Mutating a nanobody against a DUF1830 protein

The target is a DUF1830 domain-containing protein from an unclassified Synechococcus.

Target sequence: MECVYHNDTDRMVIVKCVGQDQFYREKVVLPTELFWFEAPENARLEIWRMSLQGQMLQVRADVKEYATQDEPAEETLGAC

Starting nanobody, numbered sequentially along the chain: QVQLVESGGGLVQAGDSLRLSCAASGRPISDYDMGWFRQALGKEREFVAVIFKSSGSTYYTDSVKGRFTISRDNAKNTVYLQMNSLKPEDTAVYYCARFQFTPTRSGGSSITRIYWGQGTQVTVSS

Co-folded model of the target and the binder:
Amino acid sequence: MECVYHNDTDRMVIVKCVGQDQFYREKVVLPTELFWFEAPENARLEIWRMSLQGQMLQVRADVKEYATQDEPAEETLGAC
Amino acid sequence: QVQLVESGGGLVQAGDSLRLSCAASGRPISDYDMGWFRQALGKEREFVAVIFKSSGSTYYTDSVKGRFTISRDNAKNTVYLQMNSLKPEDTAVYYCARFQFTPTRSGGSSITRIYWGQGTQVTVSS
């Protein structure tokens, strides 16, 4: 499953994707940057920020929120 | 009816340049984020470049930074990918894509509605 995270904020984040069978992906995502990755459907995505105490978990989400979806092709039928 | 039609691919030698074009029909490309992706034989499709609708700013995958330039001409409803200093590892089918970044409820943005073009082959020989 192709996924994308775009950091549309003005702060750096660390994005971690964790799944079964030791699936793990991690990227430091600067403002405006993308993290484009493949993940299993049941993985979890974690968004971390840096604080004075180190990395602090901000959000834990279903990775499906970040899954890309193709727009279905539609054709106009010839009879209208 | 939306169509994205890529052109400008071909066979070139390492070090050469090519410019790909993506002609869109239907809605104006100014309403969308536009991008280029590529898929080499036996590999997964990978992100290459995006041009954002709101700012016109660009973002590139690391392997093409400094060599490729995405641009658009809203009057011609066309997106371009200028590819310089081509390498054999750039060999792939190149796809134009139309999409929008949409905020997620958990933070950041994602892409939810990608429309893909037909693809154009670029082959770079050594």

All structures here are computed, so every effect on binding is a prediction and none is a measurement.

Q: Round 1 tries S106→I in the binder's CDR3 loop, where the serine hydrogen-bonds to target E65 through both backbone and side chain. Does this make for a weaker predicted binder?

A: Yes, weaker, and the starting design remains the reference, the best so far. The variant cannot be placed reliably on the target, so its contacts are unknown. Isoleucine has no hydroxyl to offer the glutamate, which may explain the loss.

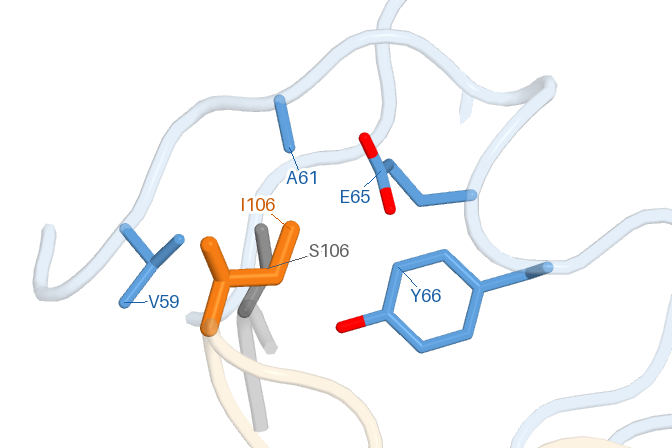
S106→I near target V59, A61, E65 and Y66, with the old side chain gray, the new one orange and target residues blue. Dashes in these pictures mark polar contacts in a single prediction; the discussion ignores those that don't recur across predictions.

Q: Round 2 combines V50→W in CDR2 with S109→Y and S110→F in CDR3. V50 only grazes target L34. S109 rests against target H6, pairs with its backbone and hydrogen-bonds to D8, while S110 lies against target Y66 and bonds to the backbones of V4 and Y66. Would these mutations hurt how the binder sticks?

A: Yes, they are predicted to hurt badly, and the reference stays. No dependable binding position emerges. Aromatic rings may be too bulky where small serines reach the target's backbone, but no single mutation can be blamed.

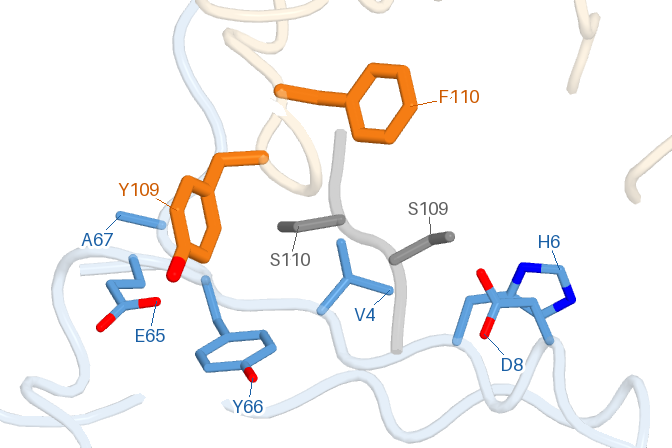
S109→Y and S110→F laid onto the earlier design's pose, near target V4, H6, D8 and Y66.

Q: Round 3 makes G108→T, S110→G and R113→P in CDR3. G108 brushes target Y5, H6 and D8, S110 bonds to the target's backbone at V4 and Y66, and R113 lies against target E71 in a salt bridge. Would swapping the reference for this variant improve our hit?

A: No, it is a large predicted setback, with no trustworthy pose. The set removes a flexible glycine, a hydroxyl and a positive charge, and proline also lacks a backbone NH. Any of these could matter.

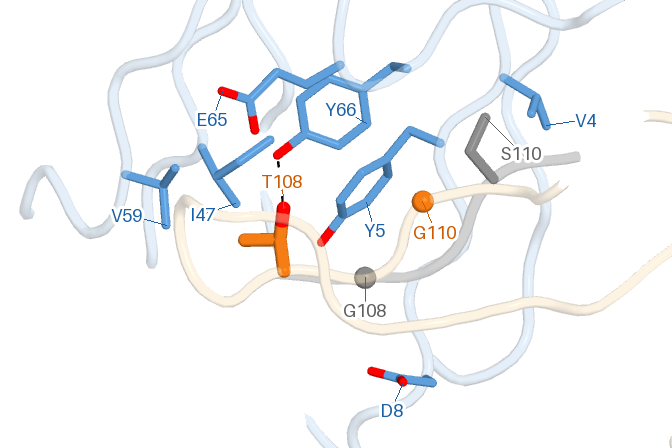
S110→G and G108→T near target V4, Y5, D8 and Y66.

Q: Round 4 tries G108→A alone, at the binder glycine that skims target Y5, H6 and D8. Is this something I'd regret ordering?

A: Probably, since predicted binding gets much worse and the binder's placement becomes uncertain. Such light contacts do not explain so large an effect. The loop may need a backbone shape that glycine adopts easily, or it may have no room for even a methyl group.

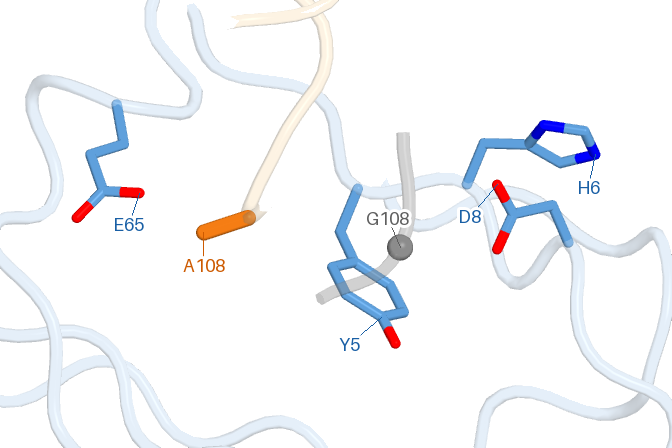
G108→A laid onto the earlier design's pose, near target Y5, H6 and D8.

Q: Round 5 tries S106→G, removing the binder side chain that hydrogen-bonds to target E65. Can you explain what this does to binding?

A: It impairs predicted binding, so the reference is unchanged. The model settles on no reliable arrangement. Since tiny glycine and bulky isoleucine both fall short, the missing hydroxyl is a likelier cause than size.

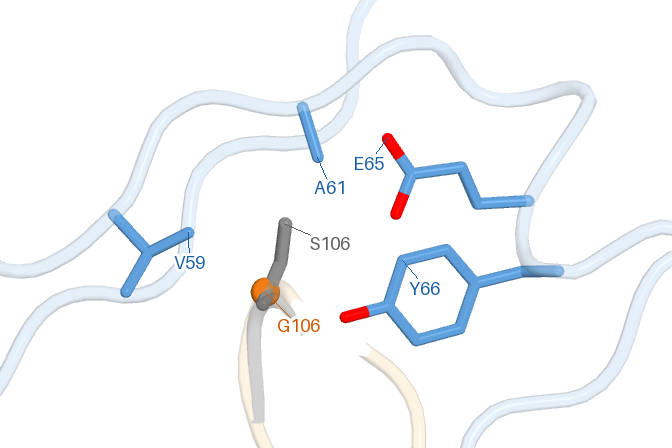
S106→G near target V59, A61, E65 and Y66.

Q: Round 6 tries I29→V in CDR1, where the isoleucine has no lasting contact with the target. If you don't mind my asking, does it reduce the binder's hold?

A: No, the predicted hold is about the same, and the mutation is not kept. Valine also stays clear of the target, so trimming this side chain presumably leaves the interface alone.

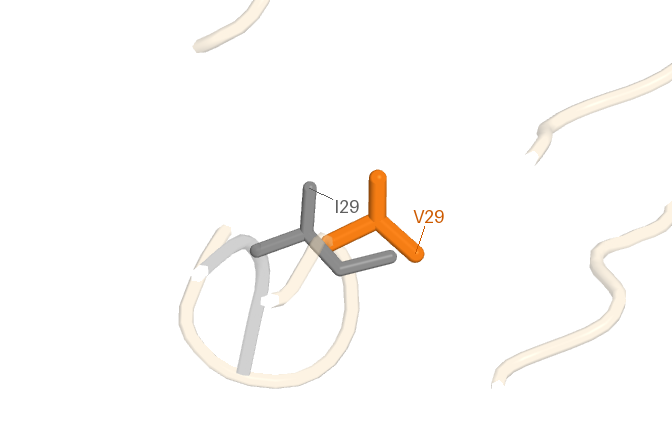
I29→V, with no target residue close enough to be drawn.

Q: Round 7 tries G107→P in CDR3, where the glycine's backbone hydrogen-bonds to target Y66. Does this weaken predicted binding?

A: Yes, greatly, and the starting design is still the reference. The variant has no convincing pose. Proline restricts the backbone and cannot donate a hydrogen bond, so it could disrupt either the loop's shape or its link to Y66.

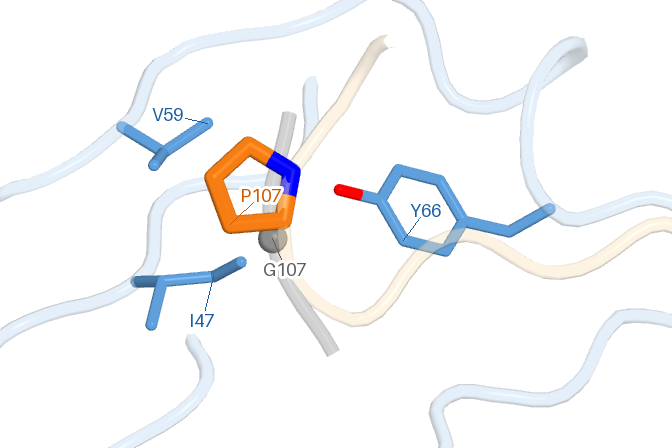
G107→P near target I47, V59 and Y66.

Q: Round 8 tries F52→Y in CDR2, where the phenylalanine ring rests against target H6. Would this hurt the binder's grip?

A: No, it is predicted to help a great deal, and this variant becomes the reference. Y52 keeps the contact with H6 and adds a hydrogen bond to the backbone of target T32. Elsewhere, binder R45 gains a salt bridge with target E2. The added hydroxyl probably helps by reaching a polar partner without giving up the ring's fit.

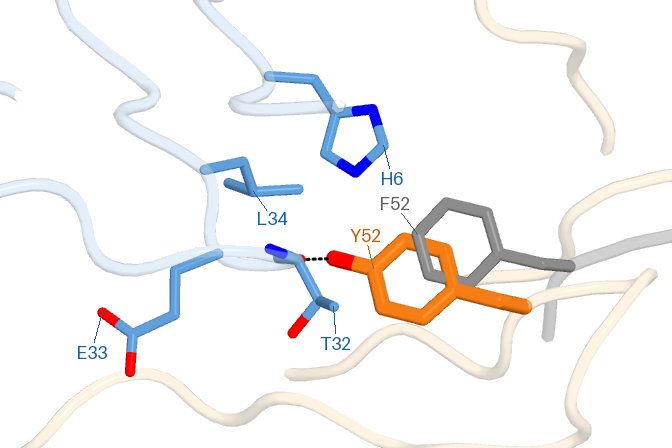
F52→Y near target H6, T32, E33 and L34.

Q: Round 9 combines I29→V with I114→R and Y115→R in CDR3. I29 has no steady target contact. I114 nestles against target W36 and T68 and pairs backbones with Q69 and E71, while Y115 leans on E71. Would this variant improve on the reference?

A: Yes, it is a predicted improvement, and all three mutations carry forward. R114 keeps the backbone pairing, forms salt bridges with target E2 and D70, and hydrogen-bonds to T68. R115 forms a salt bridge with E71, and V29 stays away from the target. Binder R45 loses its bridge to E2, and binder W116 its hydrogen bond to D70. Positive charge plausibly suits this acidic patch, though this round cannot divide the credit.

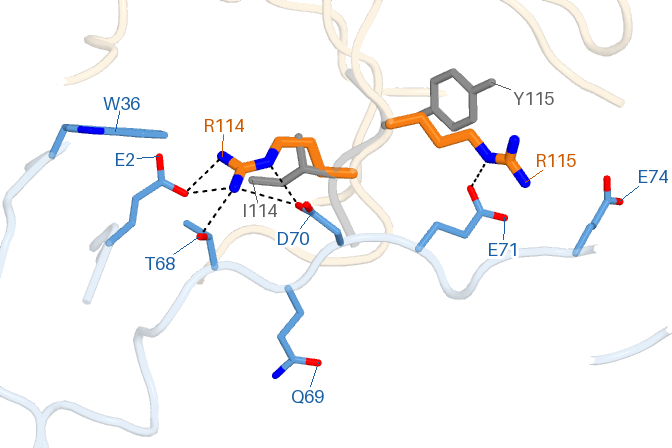
I114→R and Y115→R near target E2, T68, D70 and E71.

Q: Round 10 tries S106→M, again at the binder serine bonded to target E65. Would I regret ordering it?

A: Probably, because predicted binding gets worse, and the reference stays. M106 settles against target V59 and A61, and the hydrogen bonds to E65 disappear. Nonpolar contact apparently does not repay that loss, which fits the isoleucine and glycine results.

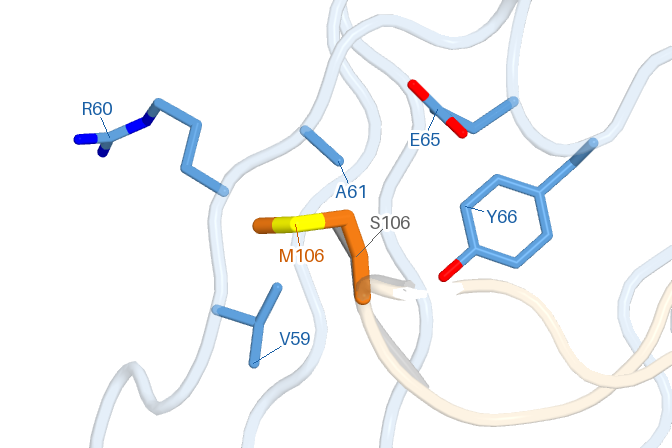
S106→M near target V59, A61 and E65.

Q: Round 11 reverses one mutation with R114→I. The arginine forms salt bridges with target E2 and D70, bonds to T68 and pairs backbones with Q69 and E71. What does the reversal do to binding?

A: It leaves predicted binding about unchanged, so R114 stays. I114 lies against T68 and Q69 and keeps the backbone pairing. Binder W116 regains its bond to target D70, binder Y59 bonds to the backbone of target L34, and binder S110 trades the backbone of target V4 for that of A67. The arginine's salt bridges therefore seem replaceable. With I29→V also neutral on its own, Y115→R is the likeliest source of the gain in round 9.

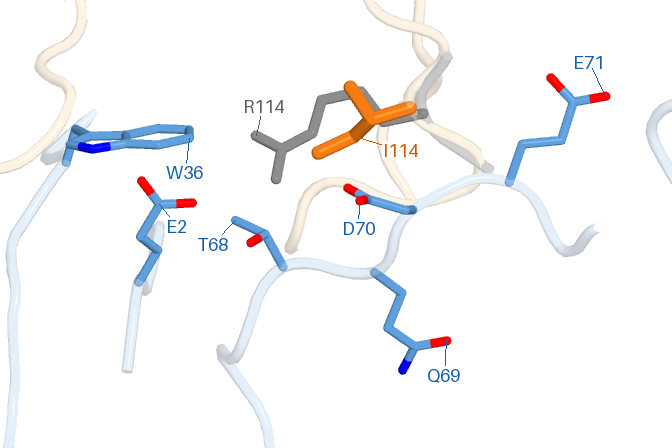
R114→I near target E2, T68, Q69, D70 and E71.

Q: Round 12 tries G108→R, at the binder glycine lightly touching target Y5, H6 and D8. May I ask whether this loosens the hold?

A: Yes, the predicted hold is greatly reduced, and the mutation is dropped. No reliable pose appears, even though D8 could in principle welcome a positive charge. Together with the alanine and the threonine-containing variant, this suggests that the position tolerates side chains poorly.

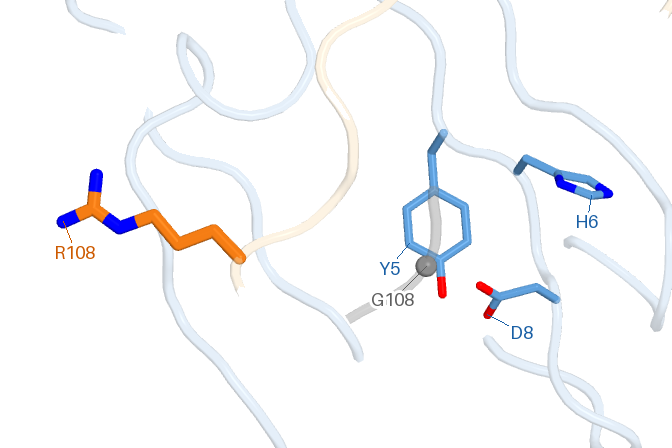
G108→R laid onto the earlier design's pose, near target Y5, H6 and D8.

Q: Round 13 tries R114→Y, replacing the binder arginine that engages target E2, T68 and D70 and pairs backbones with Q69 and E71. Is the result a weaker binder?

A: Yes, it is predicted to be much weaker, and R114 is retained. Y114 merely grazes E71, and its backbone pairing is gone, although binder R45 recovers its bridge to target E2. Uncharged isoleucine was tolerated, so lost charge is an unlikely explanation by itself. The ring may instead push this part of the loop off the target's strand.

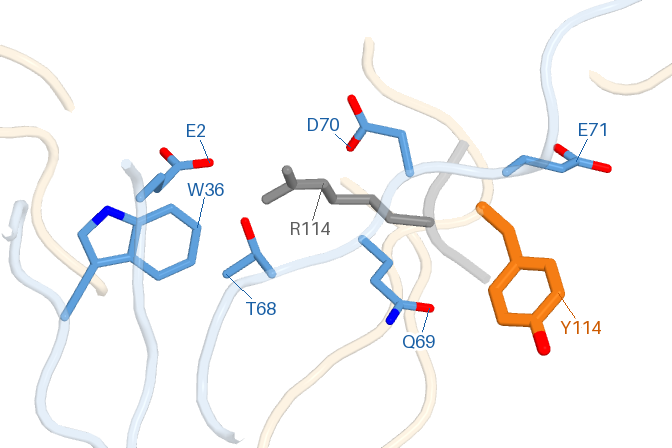
R114→Y near target E2, T68, Q69, D70 and E71.

Q: Round 14 tries R113→F in CDR3. In the current reference, this arginine lies against target E71 and pairs backbones with Q69. Would the mutation hurt how the binder sticks?

A: No, it should actually help, according to the prediction, and the variant becomes the reference. F113 fits against target W36, T68 and D70 and pairs backbones with Q69 and E71. It thus takes over the place of R114, which moves along to target E71 and A73.

Binder R45 gains a salt bridge with target E2, binder D62 gains one with target K27, and binder Y59 bonds to the backbone of target L34. Binder Y52 and S109 no longer press against target H6, and binder R98 loses its bridge to E71. The ring probably suits the nonpolar surface of W36, though the wider rearrangement may contribute.

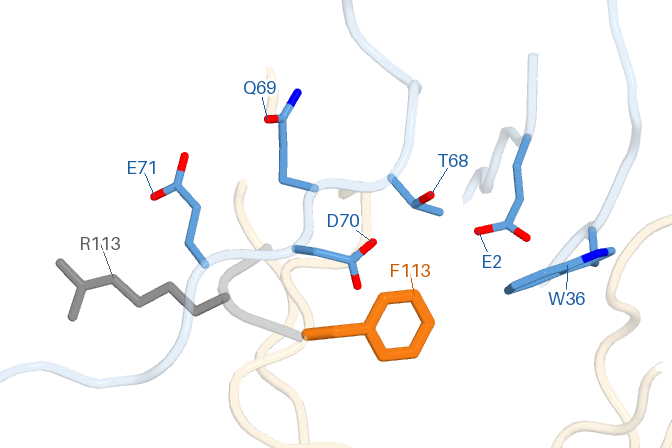
R113→F near target W36, T68, Q69, D70 and E71.

Q: Round 15 combines T104→S, G107→K and R114→K in CDR3. T104 rests against target Y66 and hydrogen-bonds to it, and G107 bonds to Y66 through its backbone. R114 now lies along target E71, bonds to its backbone and pairs backbones with A73. Would switching to this variant improve our hit?

A: No, the prediction is a major setback, so the reference stands. The binder cannot be positioned with confidence. Two mutations are conservative, which casts suspicion on G107→K, particularly after the proline result there, but nothing isolates it.

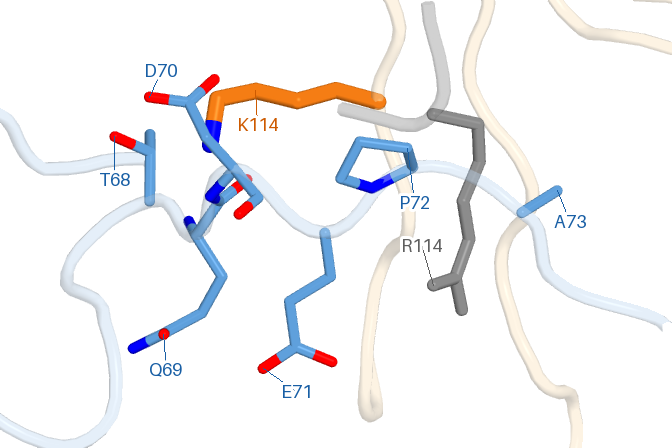
R114→K laid onto the earlier design's pose, near target E71, P72 and A73.

Q: Round 16 tries R114→Y alongside F113, where the arginine now holds target E71 and the backbone of A73. Is this one I'd regret ordering?

A: Probably, as predicted binding gets worse, and R114 stays. Y114 still touches E71 but loses the hydrogen bonds to E71 and A73. In both settings tyrosine gives up this position's backbone pairing, which may be why it fares poorly.

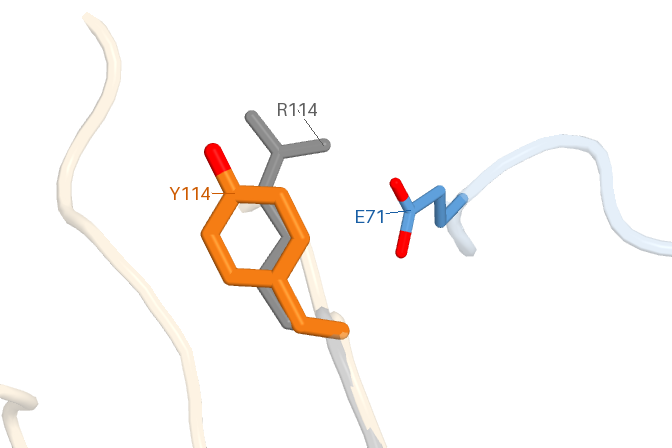
R114→Y beside target E71, with the old binder laid onto the new pose.

Q: Which design comes out best overall?

A: The round 14 design does, carrying I29→V, F52→Y, R113→F, I114→R and Y115→R. It is predicted to bind far better than the start, and its interface is modelled with confidence.

Final sequence: QVQLVESGGGLVQAGDSLRLSCAASGRPVSDYDMGWFRQALGKEREFVAVIYKSSGSTYYTDSVKGRFTISRDNAKNTVYLQMNSLKPEDTAVYYCARFQFTPTRSGGSSITFRRWGQGTQVTVSS

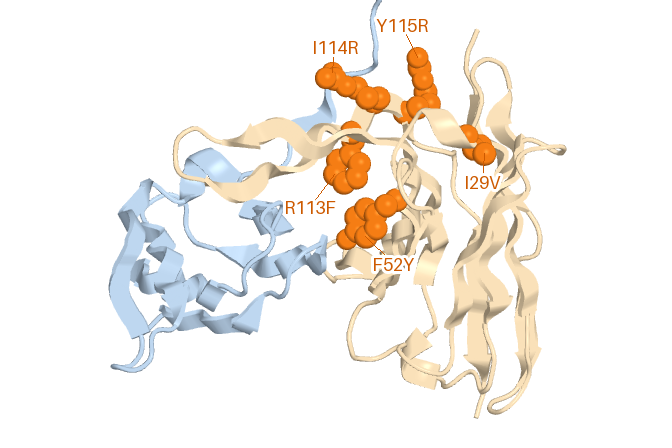
The whole final complex, with the target pale blue, the binder pale orange and side chains that differ from the start as orange spheres.

Q: What does this target want from a binder?

A: The predictions favor a CDR3 that follows the target's backbone closely. Binder T104, R105, S106, G107 and S110 hold target E65 and Y66, while S109 bonds to H6 and D8. This stretch appears to need a hydroxyl at 106 and glycine at 107 and 108. Further along, binder I111, F113 and R114 pair with the target's backbone from Q69 to A73, with phenylalanine favored at 113 beside target W36. Arginine and isoleucine were comparable at 114 before the loop shifted. Arginine at 115 probably helped, though it has no steady contact in the final model.

Binder F37, F47, Y59 and F101, untested here, cover target L34 and W36 with aromatic rings, and binder R45 and D62 meet opposite charges. At 52, the predictions favor tyrosine, whose hydroxyl reaches the backbone of target T32. They argue against nonpolar replacements at 106, proline at 107, side chains at 108 and tyrosine at 114, and less certainly against bulky rings at 109 and 110.